# Refining a helical minibinder against eIF4E

The target, a eukaryotic translation initiation factor 4E (eIF4E) from a viral metagenome, presents a chemically mixed site. Nonpolar residues on neighboring helices lie beside charged side chains and a polar N-terminal tail. A binder has to cover the greasy surface without leaving the surrounding polar groups short of partners.

Target sequence: MSNSNLKYNWKIWYHAEKDNWKLTGYKHIYTIQTANDFWKFYNNWDKVGGITNKHFFVMKDDITPIWEDQKNINGGCWSFKISEDQVDELWDDISIYLVCDILCPTISDEIVGISICLKKNSNCIVKIWNNNSKNNSLKLLNENILKKWGTDIIYIAHIPNIIN

Starting design: MSEEELSEEEEEEAEEQALVMEVFSKLEKAKTAESKLEVVKELFKGATPEQRQVISVAALLKMFKGANGSEREEYNDFFQ

Computed backbone of the complex, before any changes:
């Protein structure tokens, strides 16, 4: 028996509905529990991504892909603006670092997922989601990700200007 | 959970993260399937069972990126 279990389970969600942004508009399409599960899904990425809507989410355990979820609401996203011809490589790199729990090493317990949105004008948005918008520095991202992808990154809190 | 217990867990997590980063760094330098497998064999020397699991998961994720079918079969045979 291969022991390739990841530290966490990761659910892949898909959103294609134009008008329904409540949880019922998101479709849970796959669960990654092992390194083998990861490559089983990602080897078929062209089939999934090339068919329909460009909104995919990879979320930790049972955390849902909506910012209003109690586990997400106090956080935000590091947002990468990336071209259509580079987005698959960025997504692969970030996905591998995510499931290996090294995407943001010093705050890895605050990382809840990643998402990808393909824009109409060939500009794509990739997001890393955390649960604590006070930890929003670009320097918290793994240095290898910053070295390779470190242009056009901004952090956007889900609820701006939170006063404690 | 006490602050001492939390600190010990944080140290263990940091050690595992550092091991994953070492695996990635060494595999990035290896150009061929043969050299990548030699990297993993060297990392396994002296590894505890827990470290071997961490190395195996990290290596599987890193090495399969961009691998062709023949390379994937070779890697799967190794990690069985």

Every structure and binding change here comes from a model's prediction, not from measurement.

The 80-residue binder approaches mainly with helices 1 and 3. All substitutions are in the binder, and each variant is compared with the baseline, the best design up to that point.

## p.Gln53Asn

With p.Gln53Asn, predicted binding is essentially unchanged, and the baseline stays. Gln53, in helix 3, rests against target Asn3, while the shorter asparagine only grazes Asn3, Ser4 and Asn5. That particular contact with the target's tail seems to contribute little.

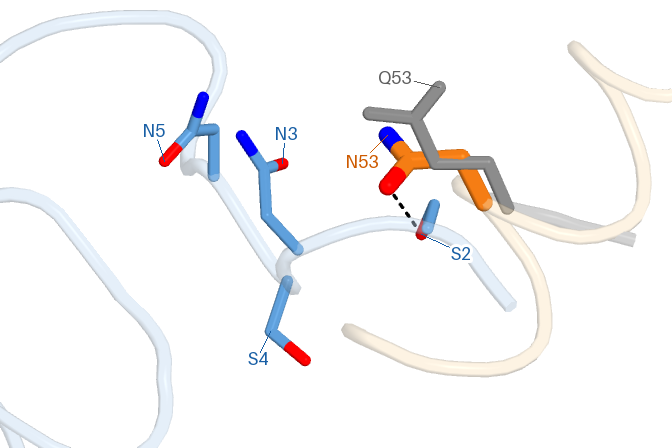
Close-up of p.Gln53Asn by target Ser2 through Asn5, with the old side chain gray, the new one orange and target residues blue. Dashes in these pictures mark polar contacts in a single prediction; some don't hold up in repeat predictions, and the text doesn't count them.

## p.Met21Val

The substitution p.Met21Val sharply reduces predicted binding and is discarded. Met21, in helix 1, reaches target Ile102 and Asn142, but valine reaches only Ile102. Nearby, binder Gln17 loses its contact with target Ile102 and a hydrogen bond to the Pro105 backbone, and binder Val20 leaves target Cys100. The short, branched side chain may disturb how the whole helix sits.

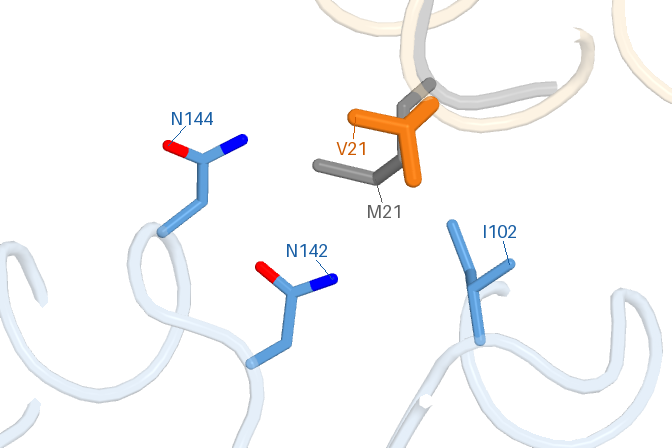
The p.Met21Val substitution beside target Ile102, Asn142 and Asn144.

## p.Leu60Met and p.Leu61Arg

Combining p.Leu60Met with p.Leu61Arg greatly reduces predicted binding, so neither is kept. In the baseline, both helix 3 leucines touch target Ala35, and Leu61 also meets Phe38, Val99 and Cys100. The variant has no reliable bound arrangement. Placing arginine's charge among nonpolar groups is a plausible cause, although the two substitutions cannot be separated.

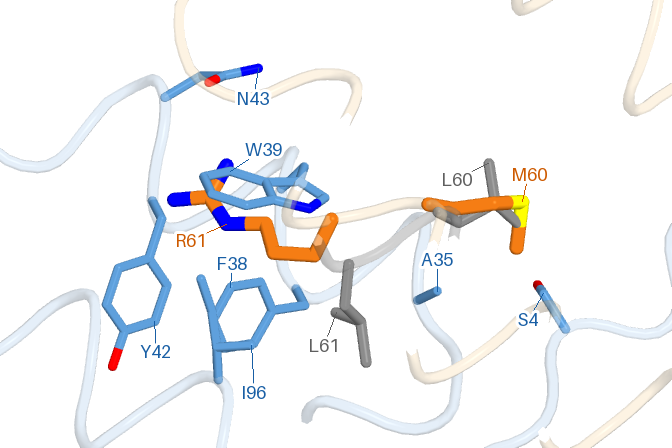
The p.Leu60Met and p.Leu61Arg variant overlaid on the baseline, near target Ala35, Phe38 and Trp39.

## p.Leu61Ile

Predicted binding is about unchanged by p.Leu61Ile, and leucine remains. Isoleucine keeps the same target partners and adds Leu6 and Ile96, while binder Val20 loses target Cys100. The pocket appears to accept either aliphatic shape, and a longer list of contacts brings no clear advantage.

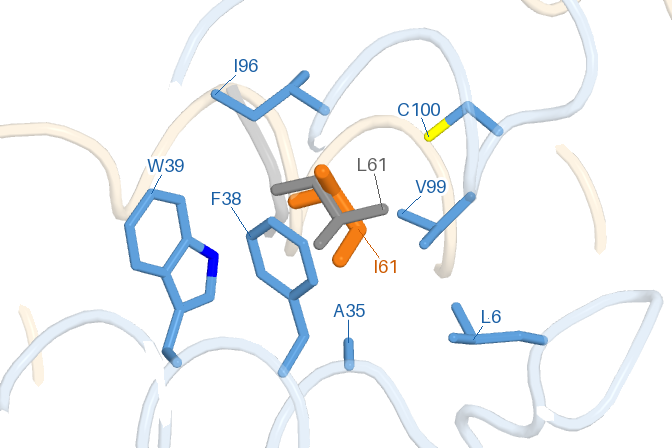
The p.Leu61Ile substitution among target Leu6, Ala35, Phe38, Trp39, Ile96, Val99 and Cys100.

## p.Ala58Ser

Introducing p.Ala58Ser leaves predicted binding effectively unchanged, so the baseline holds. Both small side chains merely brush target Cys100 from helix 3, and the new hydroxyl finds no target partner. A hydrogen bond from the binder's Leu60 backbone to target Trp39 disappears at no evident cost.

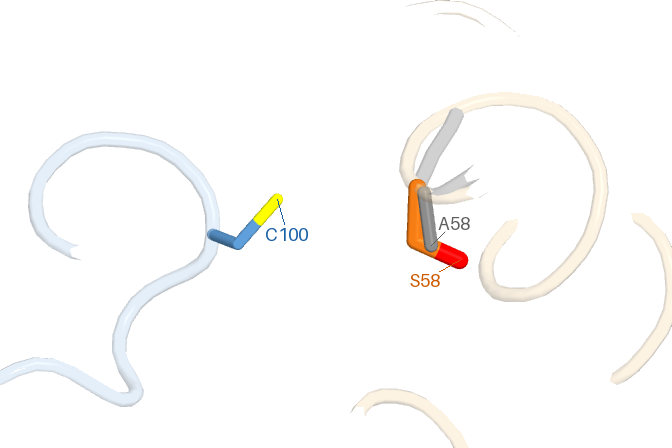
The p.Ala58Ser substitution next to target Cys100.

## p.Phe24Val

A large reduction in predicted binding follows p.Phe24Val, which is rejected. The Phe24 ring extends from helix 1 onto target Ile96, Tyr97, Cys100 and Ile102. With valine, the model cannot place the binder with confidence. Valine is hydrophobic too, but probably too small to span this patch.

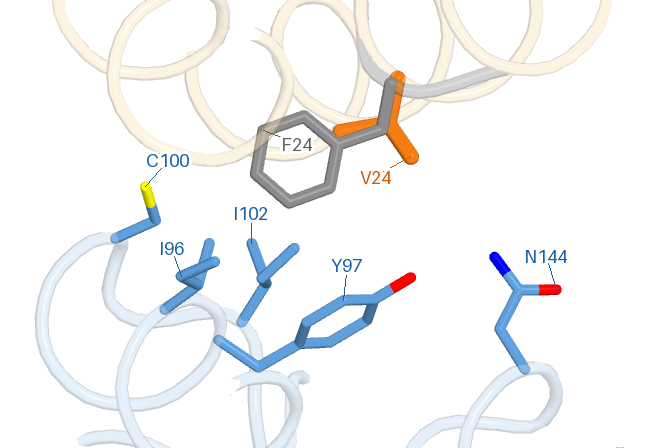
The p.Phe24Val variant overlaid on the baseline, by target Ile96, Tyr97, Cys100 and Ile102.

## p.Phe24Ala and p.Arg72Lys

Together, p.Phe24Ala and p.Arg72Lys leave predicted binding severely reduced, and both are dropped. Again no dependable complex emerges. Alanine removes the ring, and lysine replaces a helix 4 arginine that hydrogen-bonds to target Asn43. Given the valine result, losing the ring could be enough, but lysine's share is unknown.

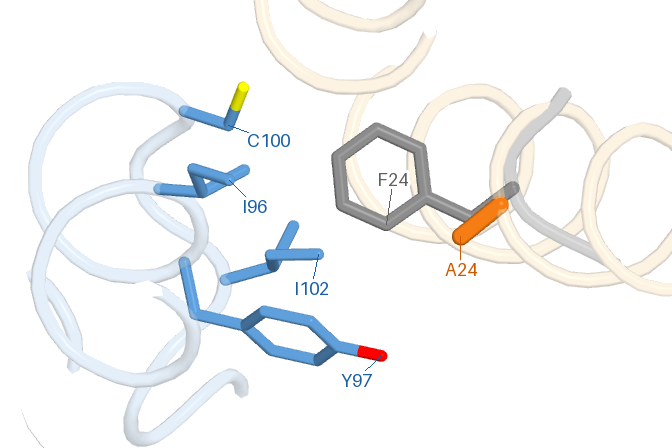
The p.Phe24Ala substitution overlaid on the baseline, with target Ile96, Tyr97, Cys100 and Ile102.

## p.Ser56Thr

Predicted binding is improved by p.Ser56Thr, which becomes the baseline. Ser56, in helix 3, has no consistent target contact, whereas threonine lightly touches target Asn3. The binder's Leu61 backbone also loses its hydrogen bond to target Trp39. The extra methyl group may help seat the tail, but these contacts do not really explain the gain.

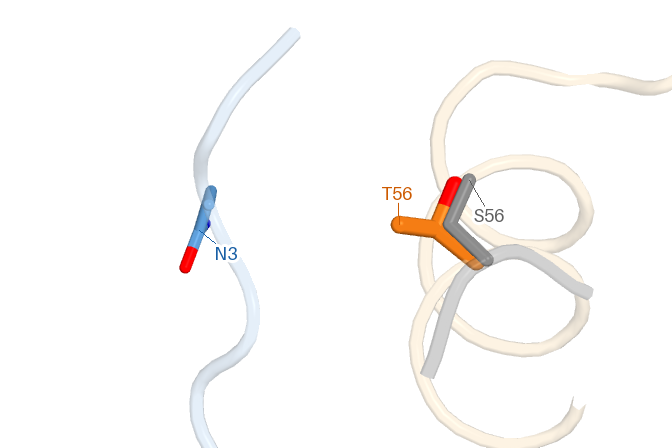
The p.Ser56Thr substitution near target Asn3.

## p.Glu13Gln

With p.Glu13Gln, predicted binding is improved, and the substitution is carried forward. Glu13, in helix 1, forms a salt bridge with target Lys7 and a hydrogen bond with Ser108, but also sits near the negative Asp101. Neutral glutamine hydrogen-bonds to both Lys7 and Ser108. Relieving the repulsion likely outweighs losing the salt bridge, a reminder to inspect all of a charge's neighbors.

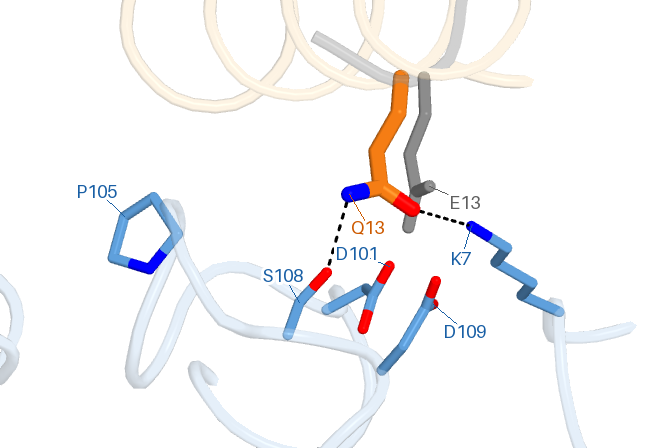
The p.Glu13Gln substitution among target Lys7, Asp101, Pro105, Ser108 and Asp109.

## p.Gln53Arg and p.Leu60Ile

The pair p.Gln53Arg and p.Leu60Ile improves predicted binding, and both join the baseline. Gln53 by now only skims the target's tail, while the longer arginine lies against Asn3 and hydrogen-bonds to the Asn5 backbone. Ile60 preserves leucine's contacts with target Ala35 and Trp39.

Elsewhere, binder Thr56 and Val57 gain contacts with target Ser4 and Leu6, respectively, and binder Phe79 forms a backbone-to-backbone hydrogen bond with target Ser2. Binder Met21 and Lys65 lose their packing against target Asn142 and Ile96. A better hold on the tail may explain the gain, though neither substitution can be credited alone.

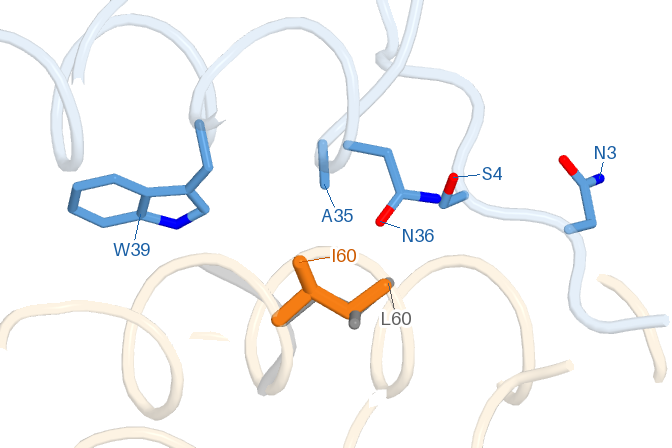
The p.Leu60Ile substitution near target Ala35, Asn36 and Trp39.

## p.Phe24Tyr

Predicted binding is strongly reduced by p.Phe24Tyr, so phenylalanine stays. Tyrosine still meets target Ile96, Tyr97 and Ile102 but loses Cys100. The hydrogen bonds from binder Gln13 to target Lys7 and between the binder Phe79 and target Ser2 backbones also vanish. The added hydroxyl may fit poorly in this nonpolar patch and shift the binder.

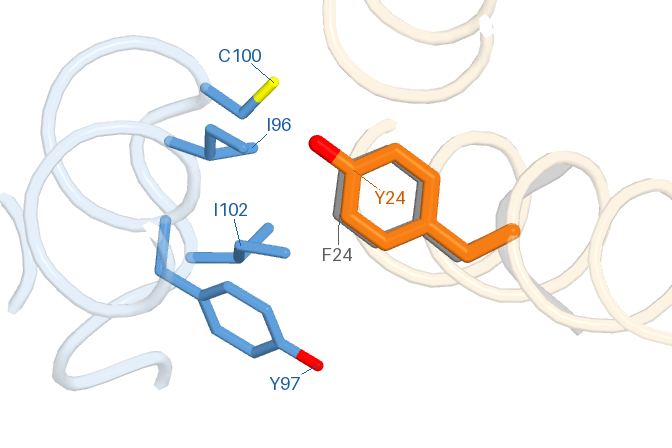
The p.Phe24Tyr substitution against target Ile96, Tyr97, Cys100 and Ile102.

## p.Thr56Lys and p.Phe79Leu

Making p.Thr56Lys with p.Phe79Leu reduces predicted binding, and the baseline is retained. Lys56 keeps threonine's contact with target Ser4 and adds a hydrogen bond to Ser2. In helix 4, however, Leu79 hardly reaches Ser2, giving up the packing and backbone hydrogen bonds of Phe79. Binder Val57 also loses target Leu6. The tail may be held less well overall, through either substitution.

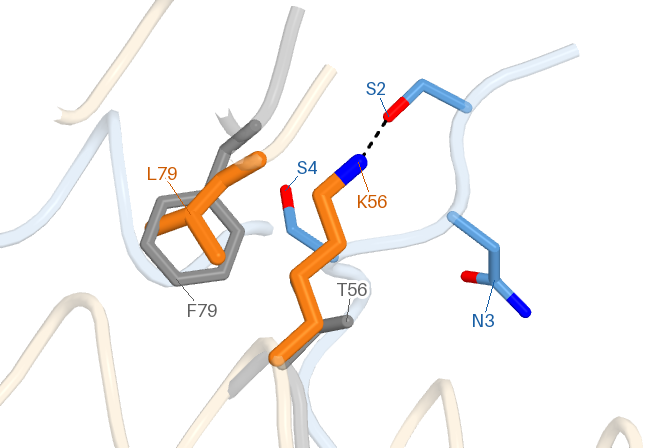
The p.Thr56Lys and p.Phe79Leu substitutions beside target Ser2, Asn3 and Ser4.

## p.Phe64Trp

After p.Phe64Trp, predicted binding is roughly unchanged, and the substitution is not adopted. Either ring lies against target Trp39 from helix 3. There seems to be room for the larger one, but it finds no new partner.

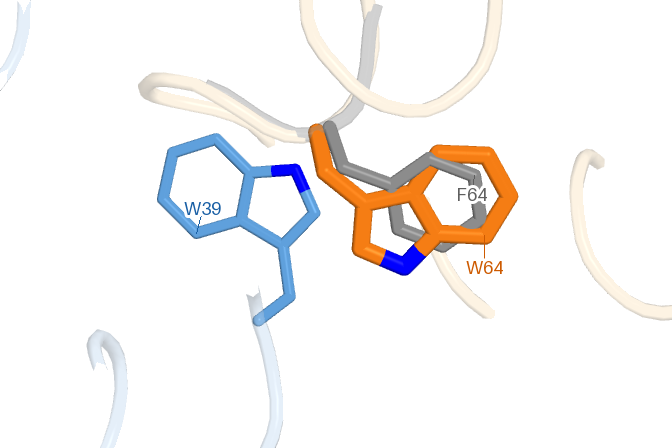
The p.Phe64Trp substitution against target Trp39.

## p.Thr56Val and p.Gln80Asn

Pairing p.Thr56Val with p.Gln80Asn leaves predicted binding practically unchanged, and neither is taken up. Valine, shaped much like threonine, keeps target Ser4 and adds Ser2. At the binder's C-terminus, Asn80 trades glancing contacts with target Met1 and Ser2 for a hydrogen bond to Asn36. The hydroxyl at position 56 may be dispensable, unless the two effects cancel.

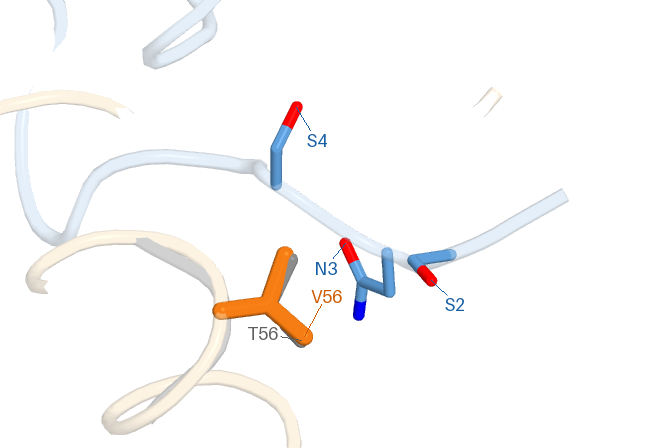
The p.Thr56Val substitution beside target Ser2, Asn3 and Ser4.

## p.Val57Phe and p.Phe64Trp

Predicted binding is reduced when p.Val57Phe accompanies p.Phe64Trp, so the pair is set aside. Phe57 adds target Cys100 to valine's partners, Ser4 and Leu6, and Trp64 stays on target Trp39. However, binder Arg53 loses target Asn3, and the backbone hydrogen bonds of binder Leu61 and Phe79 to target Trp39 and Ser2 break. Since p.Phe64Trp alone is neutral, the bulk of Phe57 is the likelier cause.

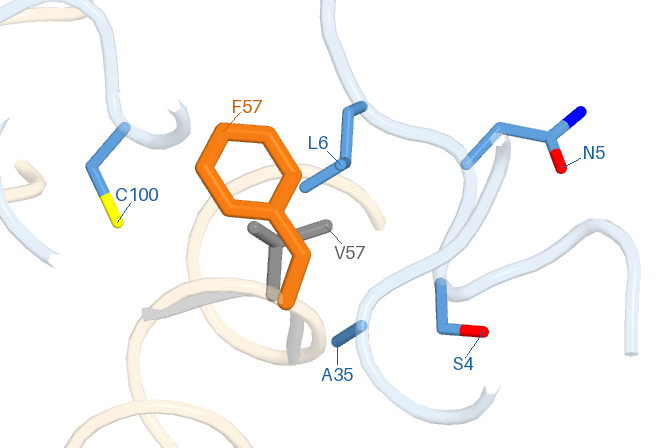
The p.Val57Phe substitution near target Ser4, Leu6, Ala35 and Cys100.

## p.Arg72Tyr and p.Phe79Pro

The combination of p.Arg72Tyr and p.Phe79Pro reduces predicted binding drastically and is discarded. Arg72 only just touches target Asn43 in this baseline, while Phe79 holds target Ser2. The variant's placement is too uncertain to read new contacts. Proline lacks a backbone NH and could distort the end of helix 4, though tyrosine may also contribute.

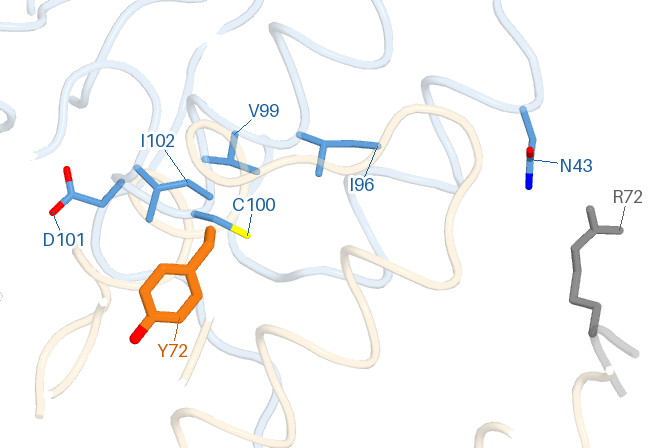
The p.Arg72Tyr substitution overlaid on the baseline, with target Asn43, Ile96 and Val99 through Ile102.

## p.Met21Lys and p.Lys65Tyr

With p.Met21Lys and p.Lys65Tyr, predicted binding is reduced, and the baseline stands. Position 21 makes only faint contacts before and after, though lysine no longer reaches target Ile102. In the loop after helix 3, Tyr65 keeps target Trp39, gains Asp92 and Ile96, and removes a like-charge pairing with Lys148, but it forfeits the salt bridge to Asp93. That loss, or the new charge at position 21, could be responsible.

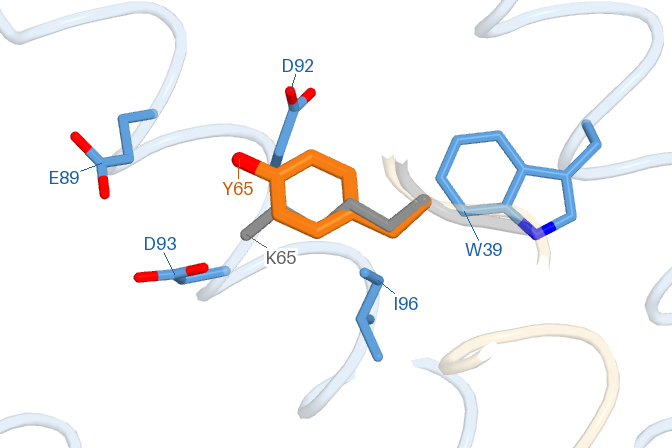
The p.Lys65Tyr substitution among target Trp39, Glu89, Asp92, Asp93 and Ile96.

## p.Gln17Arg and p.Arg72Trp

Introducing p.Gln17Arg alongside p.Arg72Trp reduces predicted binding steeply, and neither is retained. Gln17 rests on target Ile102 and Pro105 and hydrogen-bonds to Ser108 and the backbones of Asp101 and Pro105, whereas Arg72 is marginal to the interface. The variant yields no trustworthy docking. Arginine may be unable to reproduce the compact amide's network, but tryptophan's effect is not isolated.

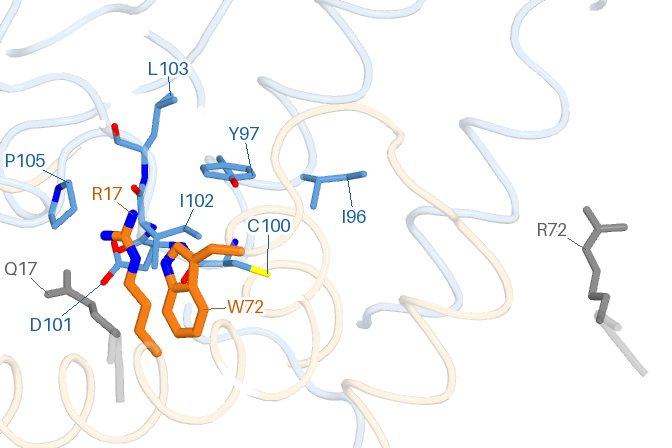
The p.Gln17Arg and p.Arg72Trp variant overlaid on the baseline, with target Ile96, Tyr97, Cys100 through Leu103 and Pro105.

## The resulting design

The best design carries p.Glu13Gln, p.Gln53Arg, p.Ser56Thr and p.Leu60Ile. Its predicted binding is greatly improved over the start, and its interface is modelled with confidence.

Final sequence: MSEEELSEEEEEQAEEQALVMEVFSKLEKAKTAESKLEVVKELFKGATPEQRRVITVAAILKMFKGANGSEREEYNDFFQ

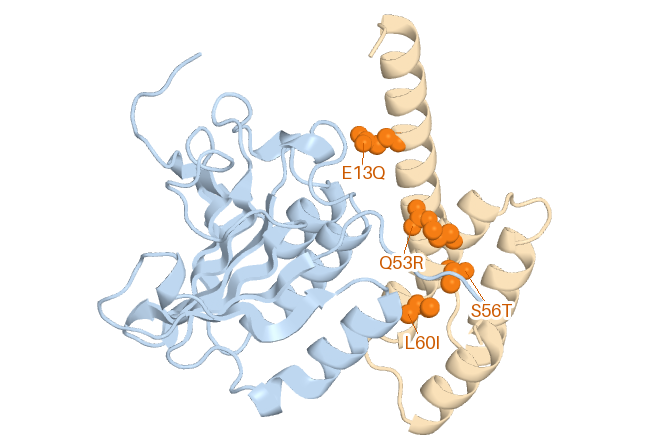
The whole final complex, with the target pale blue, the binder pale orange and the substituted side chains as orange spheres.

## What this target asks of a binder

The predictions favor a closely fitted nonpolar core. Binder Phe24, flanked by Val20, covers the patch around target Ile96 and Ile102. Leucine or isoleucine suits position 61 against target Phe38 and Val99, with Ile60 on target Ala35 and either aromatic tested at position 64 on target Trp39.

Around that core, they favor neutral amides at binder positions 13 and 17 near target Asp101 and Ser108, and retain Lys65 opposite target Asp93. The best model holds the target's tail with Arg53, small branched side chains at 56 and 57, and Phe79.

The predictions argue most clearly against shrinking or hydroxylating Phe24 and against valine in place of Met21. Paired substitutions suggest, less certainly, avoiding charge at 61, bulk at 57, arginine at 17 and the loss of Phe79.